The target is the bacterial enamine deaminase RidA: MYLAGQTALDAEGRIVPGDVVAQFERALSNLLTALRAAGGEPAQLATLTIYIVDMDDYRAHAREIGAVWRRLAGTRYPATSAVGVARLWDAEALVELQGTAVLPA

The starting nanobody, numbered sequentially along its chain: EVQLVESGGGLVQPGGSLRLSCVGSGRITRSSSMGWYRQAPGQEPEFLARISRNGGTNYADSVKGRFTISRDLAKSTVYLQMDYLKPEDTAVYYCNAVIGVLGREAWGQGTQVTVSS

This is the structural model for those sequences.
């Protein structure tokens, strides 16, 4: 199962206010909402790619990002890579999460 | 698998000093933010000190001037030098690493420090 990339969009299609941790939280929540709508659960995430506008800012908040992950997704970790990008589709977006999941047939 | 092993705890008199060590597997001390925490019986866990991947340090106010975090990258080891120890420093001391892009945490099993006459 392929999950579309998620940024920190709210219901009105706007990037939520806040720092990279707040945007990571909302983007992860959006990804998990899509996963659950397809009948999956967080532990079934197999891969994750993280697109990051400001890598130094992200790395400075790694502990807080880890706390968000554990709260929303638990302690099972997908195969993960992170890459720096010049910008994302929305100029206000700081991070985007894209992944795959392996669900029961 | 990430492994962290603390050592150097023990019984010490008030005013004394102790140096804790945390040996990490692989290159964890180079590639991760490393920290020390403690928990006394009946108390909330307390952050003490953290050393970033680039060597910057950060201390809790309760231990500034008495505790020093450092590392030896060649030995994959992080240290906590504790000076002017007081009875209220009695706790189990834990080494912590924050690893990778999802901030995975690894913890040691802890080492007991007891400050008593």
């Amino acid at each position: 199962m392929y999950l579309a990339g998620q940024t920190a969009l709210d219901a009105e299609g706007r990037i939520v206010p806040g720092d990279v941790v707040a945007q990571f939280e909302r983007a992860l929540s959006n990804l998990l909402t899509a996963l659950r709508a397809a009948g999956g659960e967080p532990a079934q995430l197999a891969t994750l790619t993280i697109y990051i506008v400001d890598m130094d800012d992200y790395r400075a908040h790694a502990r807080e990002i880890g706390a968000v992950w554990r709260r929303l997704a638990g302690t099972r970790y997908p195969a993960t890579s992170a890459v720096g990008v010049a910008r994302l589709w929305d100029a206000e977006a700081l991070v985007e999460l894209q992944g795959t999941a392996v669900l029961p047939a | 698998e990430v492994q962290l092993v603390e050592s150097g705890g023990g019984l010490v008199q008030p005013g004394g000093s102790l140096r804790l060590s945390c040996v990490g597997s692989g290159r964890i001390t180079r590639s991760s933010s490393m920290g020390w925490y403690r928990q006394a019986p009946g108390q909330e866990p307390e952050f003490l000190a953290r050393i970033s991947r680039n060597g910057g340090t950060n201390y809790a106010d309760s231990v500034k001037g008495r505790f020093t975090i450092s590392r030896d990258l060649a030995k994959s080891t992080v240290y906590l030098q504790m000076d002017y120890l007081k009875p209220e420093d009695t706790a189990v001391y834990y080494c912590n690493a924050v690893i990778g892009v999802l901030g995975r945490e690894a913890w040691g099993q802890g080492t007991q420090v007891t400050v008593s006459s």

All structures and outcomes below were computed, with each design judged at its predicted interface, and none was measured.

The first trial put tryptophan in place of Leu102 and glutamine in place of Glu105, both in the binder's CDR3. Leu102 sat in a largely hydrophobic pocket formed by the target's Phe24, Leu48, Ile50, Trp69, Tyr77, Pro78 and Thr80, while Glu105 made a salt bridge with the target's Arg70. Predicted binding was far weaker, and no reliable pose emerged. Crowding of the pocket, loss of the charge pair or both could have been responsible.

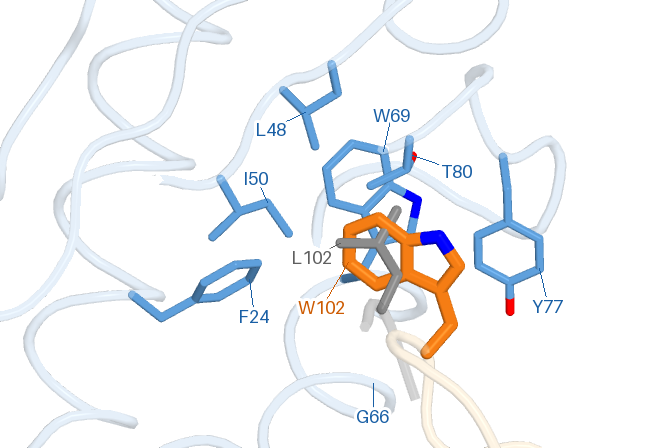
Tryptophan in place of Leu102 near the target's Phe24, Leu48, Trp69 and Tyr77, with the old side chain gray, the new one orange and target residues blue. Each close-up shows one of several predicted models, with close polar atoms joined by dashes; the description keeps to bonds found in a majority of the models.

The second trial placed asparagine at the binder's Ser32, a CDR1 residue with no consistent target contact. The prediction was essentially unchanged. Asparagine found no steady partner either, and the starting sequence remained the best design so far.

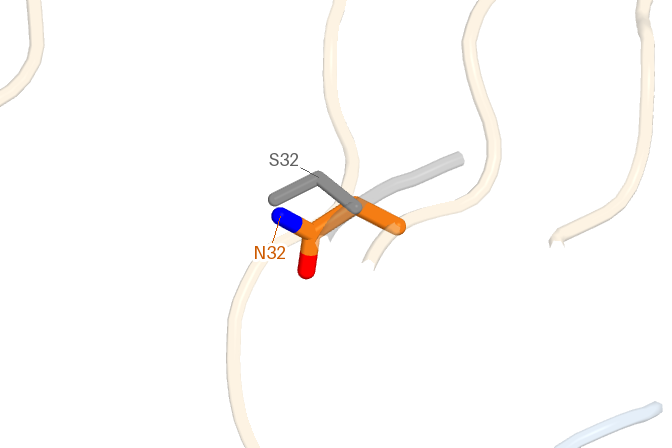
Asparagine in place of Ser32, with no target residue close enough to draw.

The third trial made four CDR3 edits: phenylalanine in place of Val98, tyrosine in place of Leu102, histidine in place of Gly103 and glutamine in place of Arg104. Leu102 filled the pocket, Val98 rested on the target's Ala62 and Arg63, Gly103 made a backbone hydrogen bond to its Arg70, and Arg104 lay against its Tyr77. The variant came out far behind in the prediction and could not be placed with confidence. Three new rings may have been too bulky for this loop.

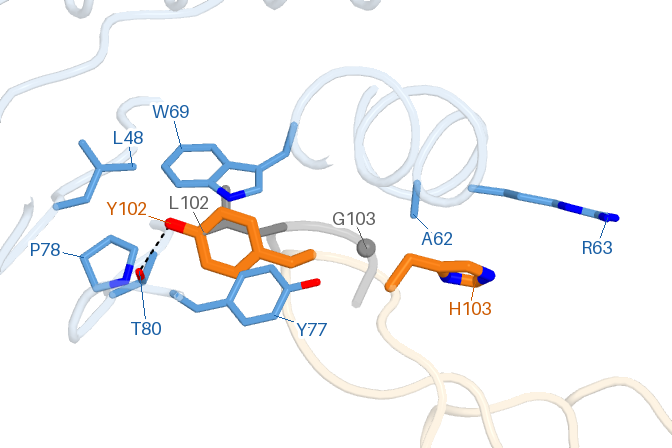
Tyrosine in place of Leu102 and histidine in place of Gly103, near the target's Leu48, Ala62, Trp69 and Tyr77.

In the fourth trial, threonine went in place of CDR2's Arg50, which lay near the like-charged Arg63 of the target, and proline in place of Gly103, the backbone partner of the target's Arg70. Predicted binding weakened, and the pose was uncertain. Proline restricts the backbone and lacks an amide hydrogen, so it may have distorted the loop, though the threonine could also have contributed.

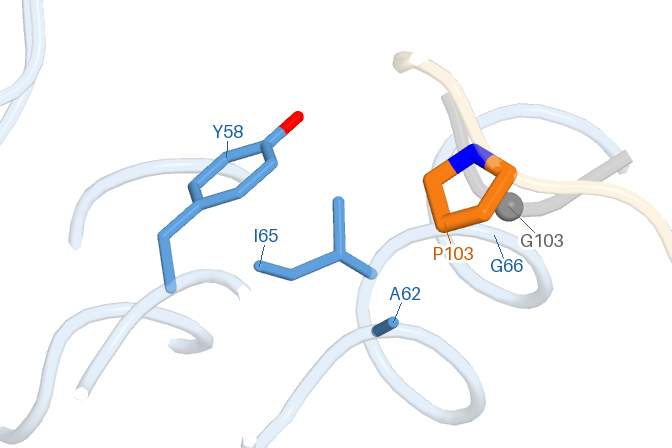
Proline in place of Gly103, near the target's Tyr58, Ala62, Ile65 and Gly66.

The fifth trial tried arginine in place of Gly103 and tyrosine in place of Arg104, the binder residues touching the target's Arg70 and Tyr77, respectively. This pair fell far behind in the prediction, without a dependable pose. Position 103 may have had little room for a side chain, particularly a positive one near the target's Arg70.

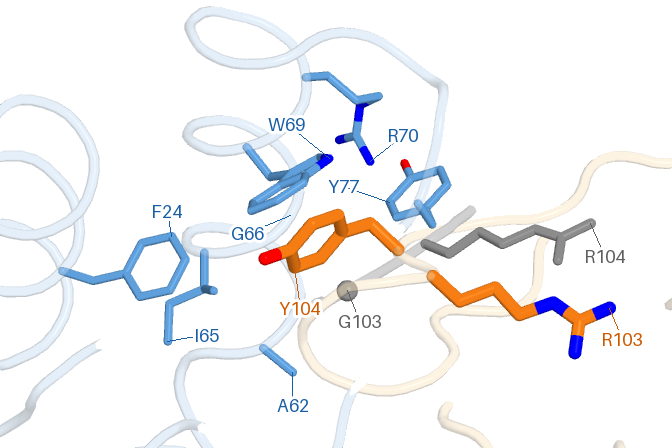
Arginine in place of Gly103 and tyrosine in place of Arg104, laid onto the earlier design's pose near the target's Trp69, Arg70 and Tyr77.

The sixth trial put threonine in place of the binder's Val98, which touched the target's Ala62 and Arg63. Predicted binding held level, and the edit was not kept. Threonine, shaped much like valine, retained both contacts, and the binder's Arg50 now leaned on Arg63. The site apparently tolerated a hydroxyl without rewarding it.

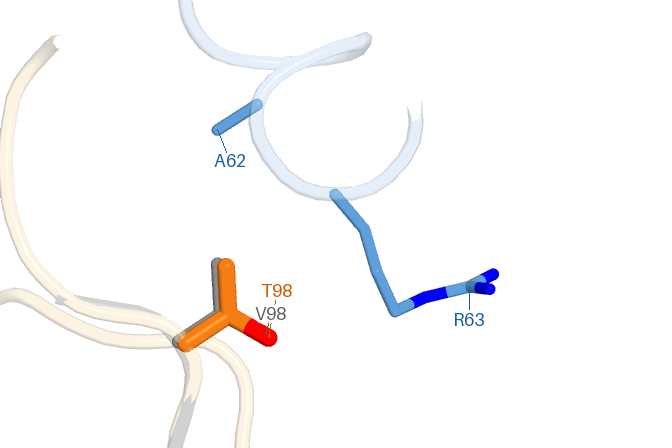
Threonine in place of Val98, beside the target's Ala62 and Arg63.

The seventh trial tested methionine in place of CDR3's Val101, which packed against the target's Ile50, Thr80 and Ala82 and hydrogen-bonded through its backbone to Tyr58. Neither version came out ahead in the prediction, so valine stayed. Methionine preserved the bond but traded the target's Ile50 for Ser81, suggesting that extra length only moved the packing.

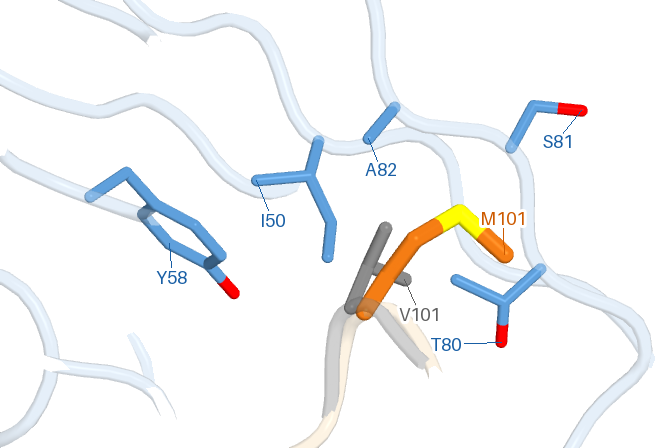
Methionine in place of Val101, among the target's Ile50, Tyr58, Thr80, Ser81 and Ala82.

The eighth trial introduced tyrosine in place of CDR2's Arg53, which pressed against the target's Arg59, one positive charge beside another. Predicted binding was stronger, and this became the best design so far. Tyrosine kept the contact, probably gaining by removing the repulsion and offering a ring, a surface that arginine stacks well against.

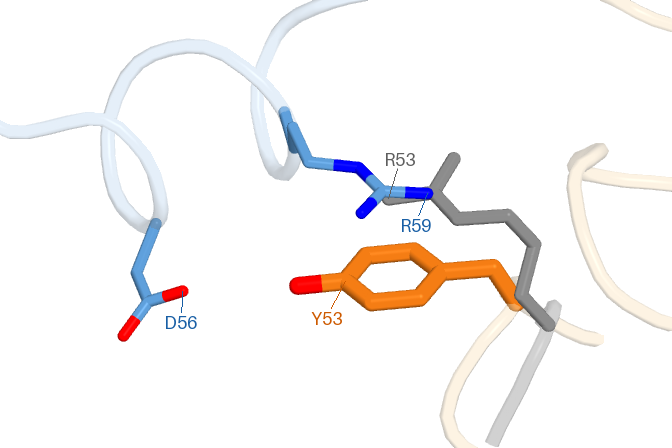
Tyrosine in place of Arg53, near the target's Asp56 and Arg59.

The ninth trial combined lysine in place of the binder's Arg50, near the target's Arg63, with leucine in place of Val101, which touched the target's Ile50, Tyr58, Thr80 and Ala82. The pair came out behind in the prediction and was dropped. Lysine made no lasting contact, although the binder's Asn96 gained a hydrogen bond to Arg63. Leucine shifted from the target's Ile50 to Ser81, as methionine had done harmlessly, so that shift alone did not explain the decline.

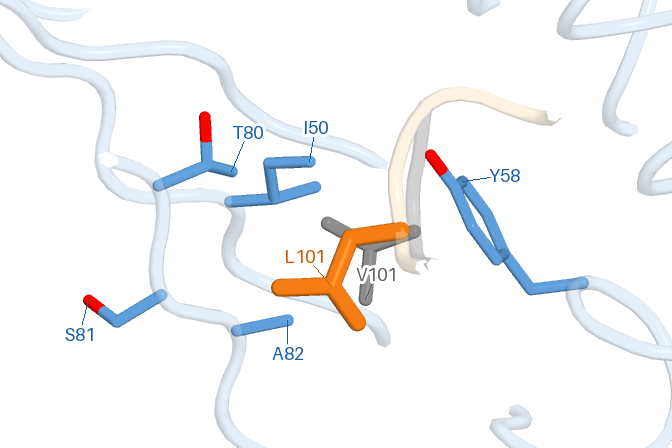
Leucine in place of Val101, near the target's Ile50, Tyr58, Thr80, Ser81 and Ala82.

The tenth trial put isoleucine in place of the binder's Arg104, which lay against the target's Tyr77. It made little difference to predicted binding and was set aside. Isoleucine still met Tyr77, suggesting that this contact needed no charge, while the binder's Leu102 lost touch with the target's Phe24.

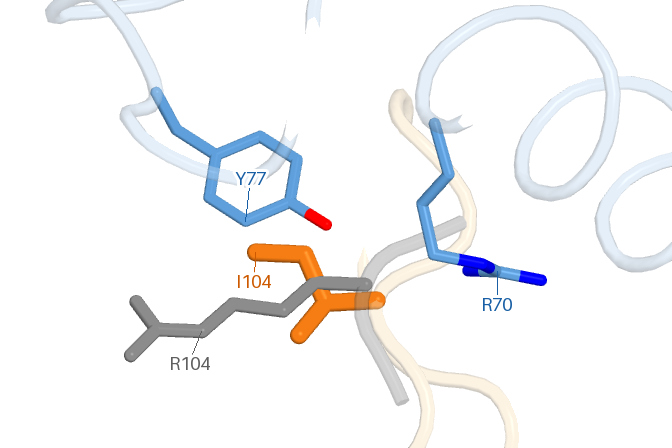
Isoleucine in place of Arg104, near the target's Arg70 and Tyr77.

The eleventh trial paired aspartate in place of CDR1's Ser31 with tryptophan in place of CDR2's Tyr53. The serine only grazed the target's Arg59, while the tyrosine rested against it. The prediction stayed about even, and neither edit was retained. Tryptophan also lay on Arg59, and aspartate bonded to it through the backbone without forming a salt bridge. An opposite charge and a larger ring together brought no evident benefit.

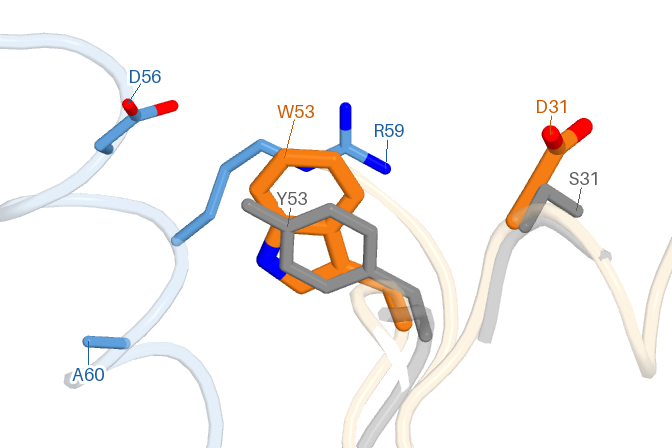
Aspartate in place of Ser31 and tryptophan in place of Tyr53, near the target's Asp56, Arg59 and Ala60.

The twelfth trial put isoleucine in place of each of the binder's Ser31, Val98 and Arg104, and proline in place of Val101. On the target, Ser31 brushed Arg59, Val98 touched Ala62 and Arg63, Arg104 met Tyr77, and Val101 contacted Ile50, Tyr58, Thr80 and Ala82. The combination came out ahead in the prediction, and all four edits were carried forward. The isoleucines kept their predecessors' partners, and proline kept all but Thr80, while the binder's Glu105 lost its salt bridge. These contacts did not explain the gain. Proline may have stiffened the loop in a suitable shape, but no single edit could be credited.

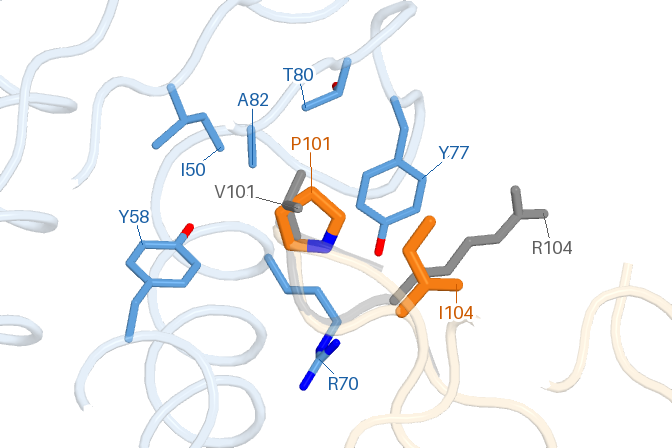
Proline in place of Val101 and isoleucine in place of Arg104, near the target's Ile50, Tyr58, Tyr77 and Ala82.

The thirteenth trial placed phenylalanine at the binder's Ile98, which touched the target's Ala62 and Arg63, and proline at Gly103, whose backbone bonded to the target's Arg70. Predicted binding was much weaker than for the best design so far. Phenylalanine reached only Arg63, and proline gave up the bond, lying instead against the target's Ala62, Ile65 and Gly66. The binder's Arg50 and Glu105 lost their packing on Arg63 and Arg70, although its Ile31 gained a backbone bond to the target's Arg59. The loop had probably been pushed out of its seat.

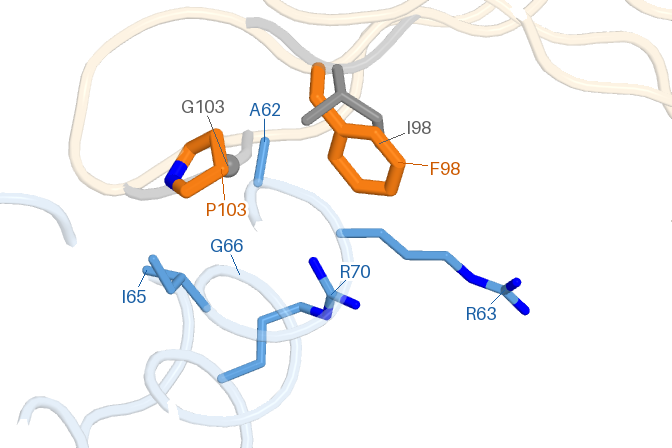
Phenylalanine in place of Ile98 and proline in place of Gly103, near the target's Ala62, Arg63, Ile65, Gly66 and Arg70.

The fourteenth trial edited CDR1, with serine in place of Thr29 and asparagine in place of Ser32. Thr29 had no regular partner, and Ser32 by now skimmed the target's Arg59 and Ala62. Predicted binding strengthened, making this the best design so far. Asparagine hydrogen-bonded to Arg59 and packed against Ala62, serine lightly touched Arg59, and the binder's Glu105 regained its salt bridge. Asparagine alone had made no difference in the starting design, so any benefit from it probably depended on Ser29 or the intervening edits bringing it within reach.

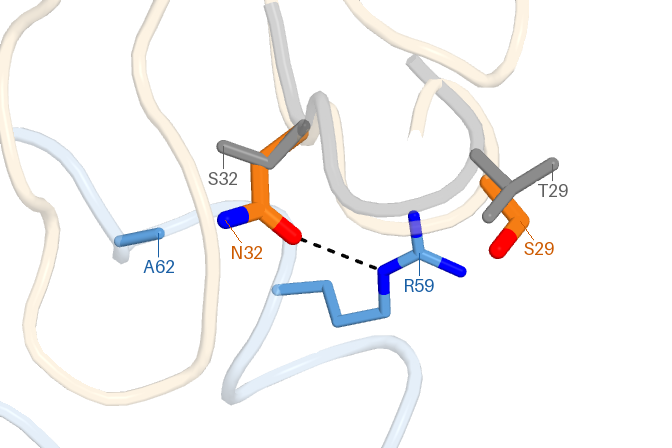
Serine in place of Thr29 and asparagine in place of Ser32, near the target's Arg59 and Ala62.

The fifteenth trial made four CDR3 edits: aspartate in place of Gly100, isoleucine in place of Pro101, proline in place of Leu102 and tyrosine in place of Ile104. On the target, Gly100 grazed Ala62, Pro101 met Ile50, Tyr58 and Ala82, Leu102 filled the pocket, and Ile104 touched Tyr77. The prediction put this variant far behind, with no trustworthy pose. Moving the proline and removing the leucine plausibly spoiled both loop shape and pocket filling.

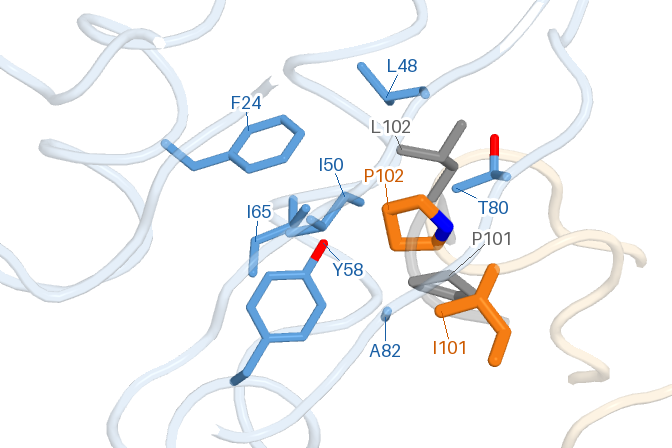
Isoleucine in place of Pro101 and proline in place of Leu102, near the target's Phe24, Leu48, Ile50, Tyr58 and Thr80.

The sixteenth trial tried asparagine in place of the binder's Ile31, whose backbone now hydrogen-bonded to the target's Arg59. Predicted binding was weaker. That bond survived, but the neighbouring Asn32 lost its own bond to Arg59, suggesting that isoleucine had helped position CDR1.

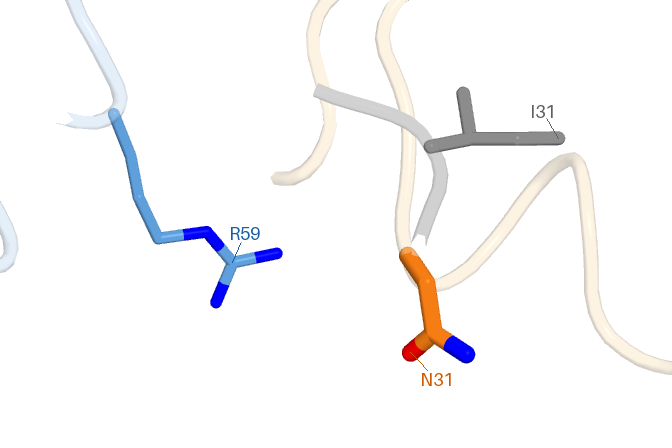
Asparagine in place of Ile31, beside the target's Arg59.

The best design overall came from the fourteenth trial and stood far ahead of the start in the prediction, with a confidently modelled interface. It carried Ser29, Ile31, Asn32, Tyr53, Ile98, Pro101 and Ile104: EVQLVESGGGLVQPGGSLRLSCVGSGRISRINSMGWYRQAPGQEPEFLARISYNGGTNYADSVKGRFTISRDLAKSTVYLQMDYLKPEDTAVYYCNAIIGPLGIEAWGQGTQVTVSS

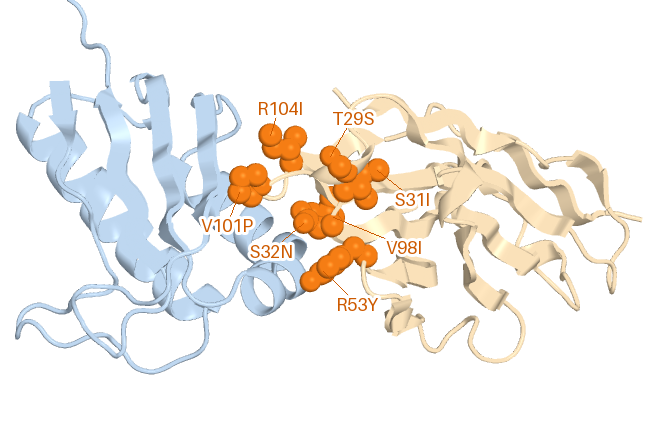
The final complex, with the target pale blue, the binder pale orange and side chains that differ from the start as orange spheres.

Against this target, the predictions favored a CDR3 with Leu102 in the hydrophobic pocket and Gly103 bonding through its backbone to the target's Arg70, which also paired with Glu105. Around that core, they favored compact side chains on the binder: proline at 101 by the target's Ile50, Tyr58 and Ala82, isoleucine at 98 on its Ala62 and Arg63, and isoleucine at 104 on its Tyr77. At the target's Arg59, they favored an uncharged aromatic at binder position 53, where tyrosine also hydrogen-bonded to the target's Asp56 in the final model, supported by hydrogen bonds from Ile31 and Asn32.

The predictions disfavored arginine at binder position 53 and asparagine at 31. Every variant that replaced the binder's Leu102, Gly103 or Arg50, or put an aromatic ring at 98 or 104, also came out behind, although those edits always arrived with others and their individual costs remained uncertain.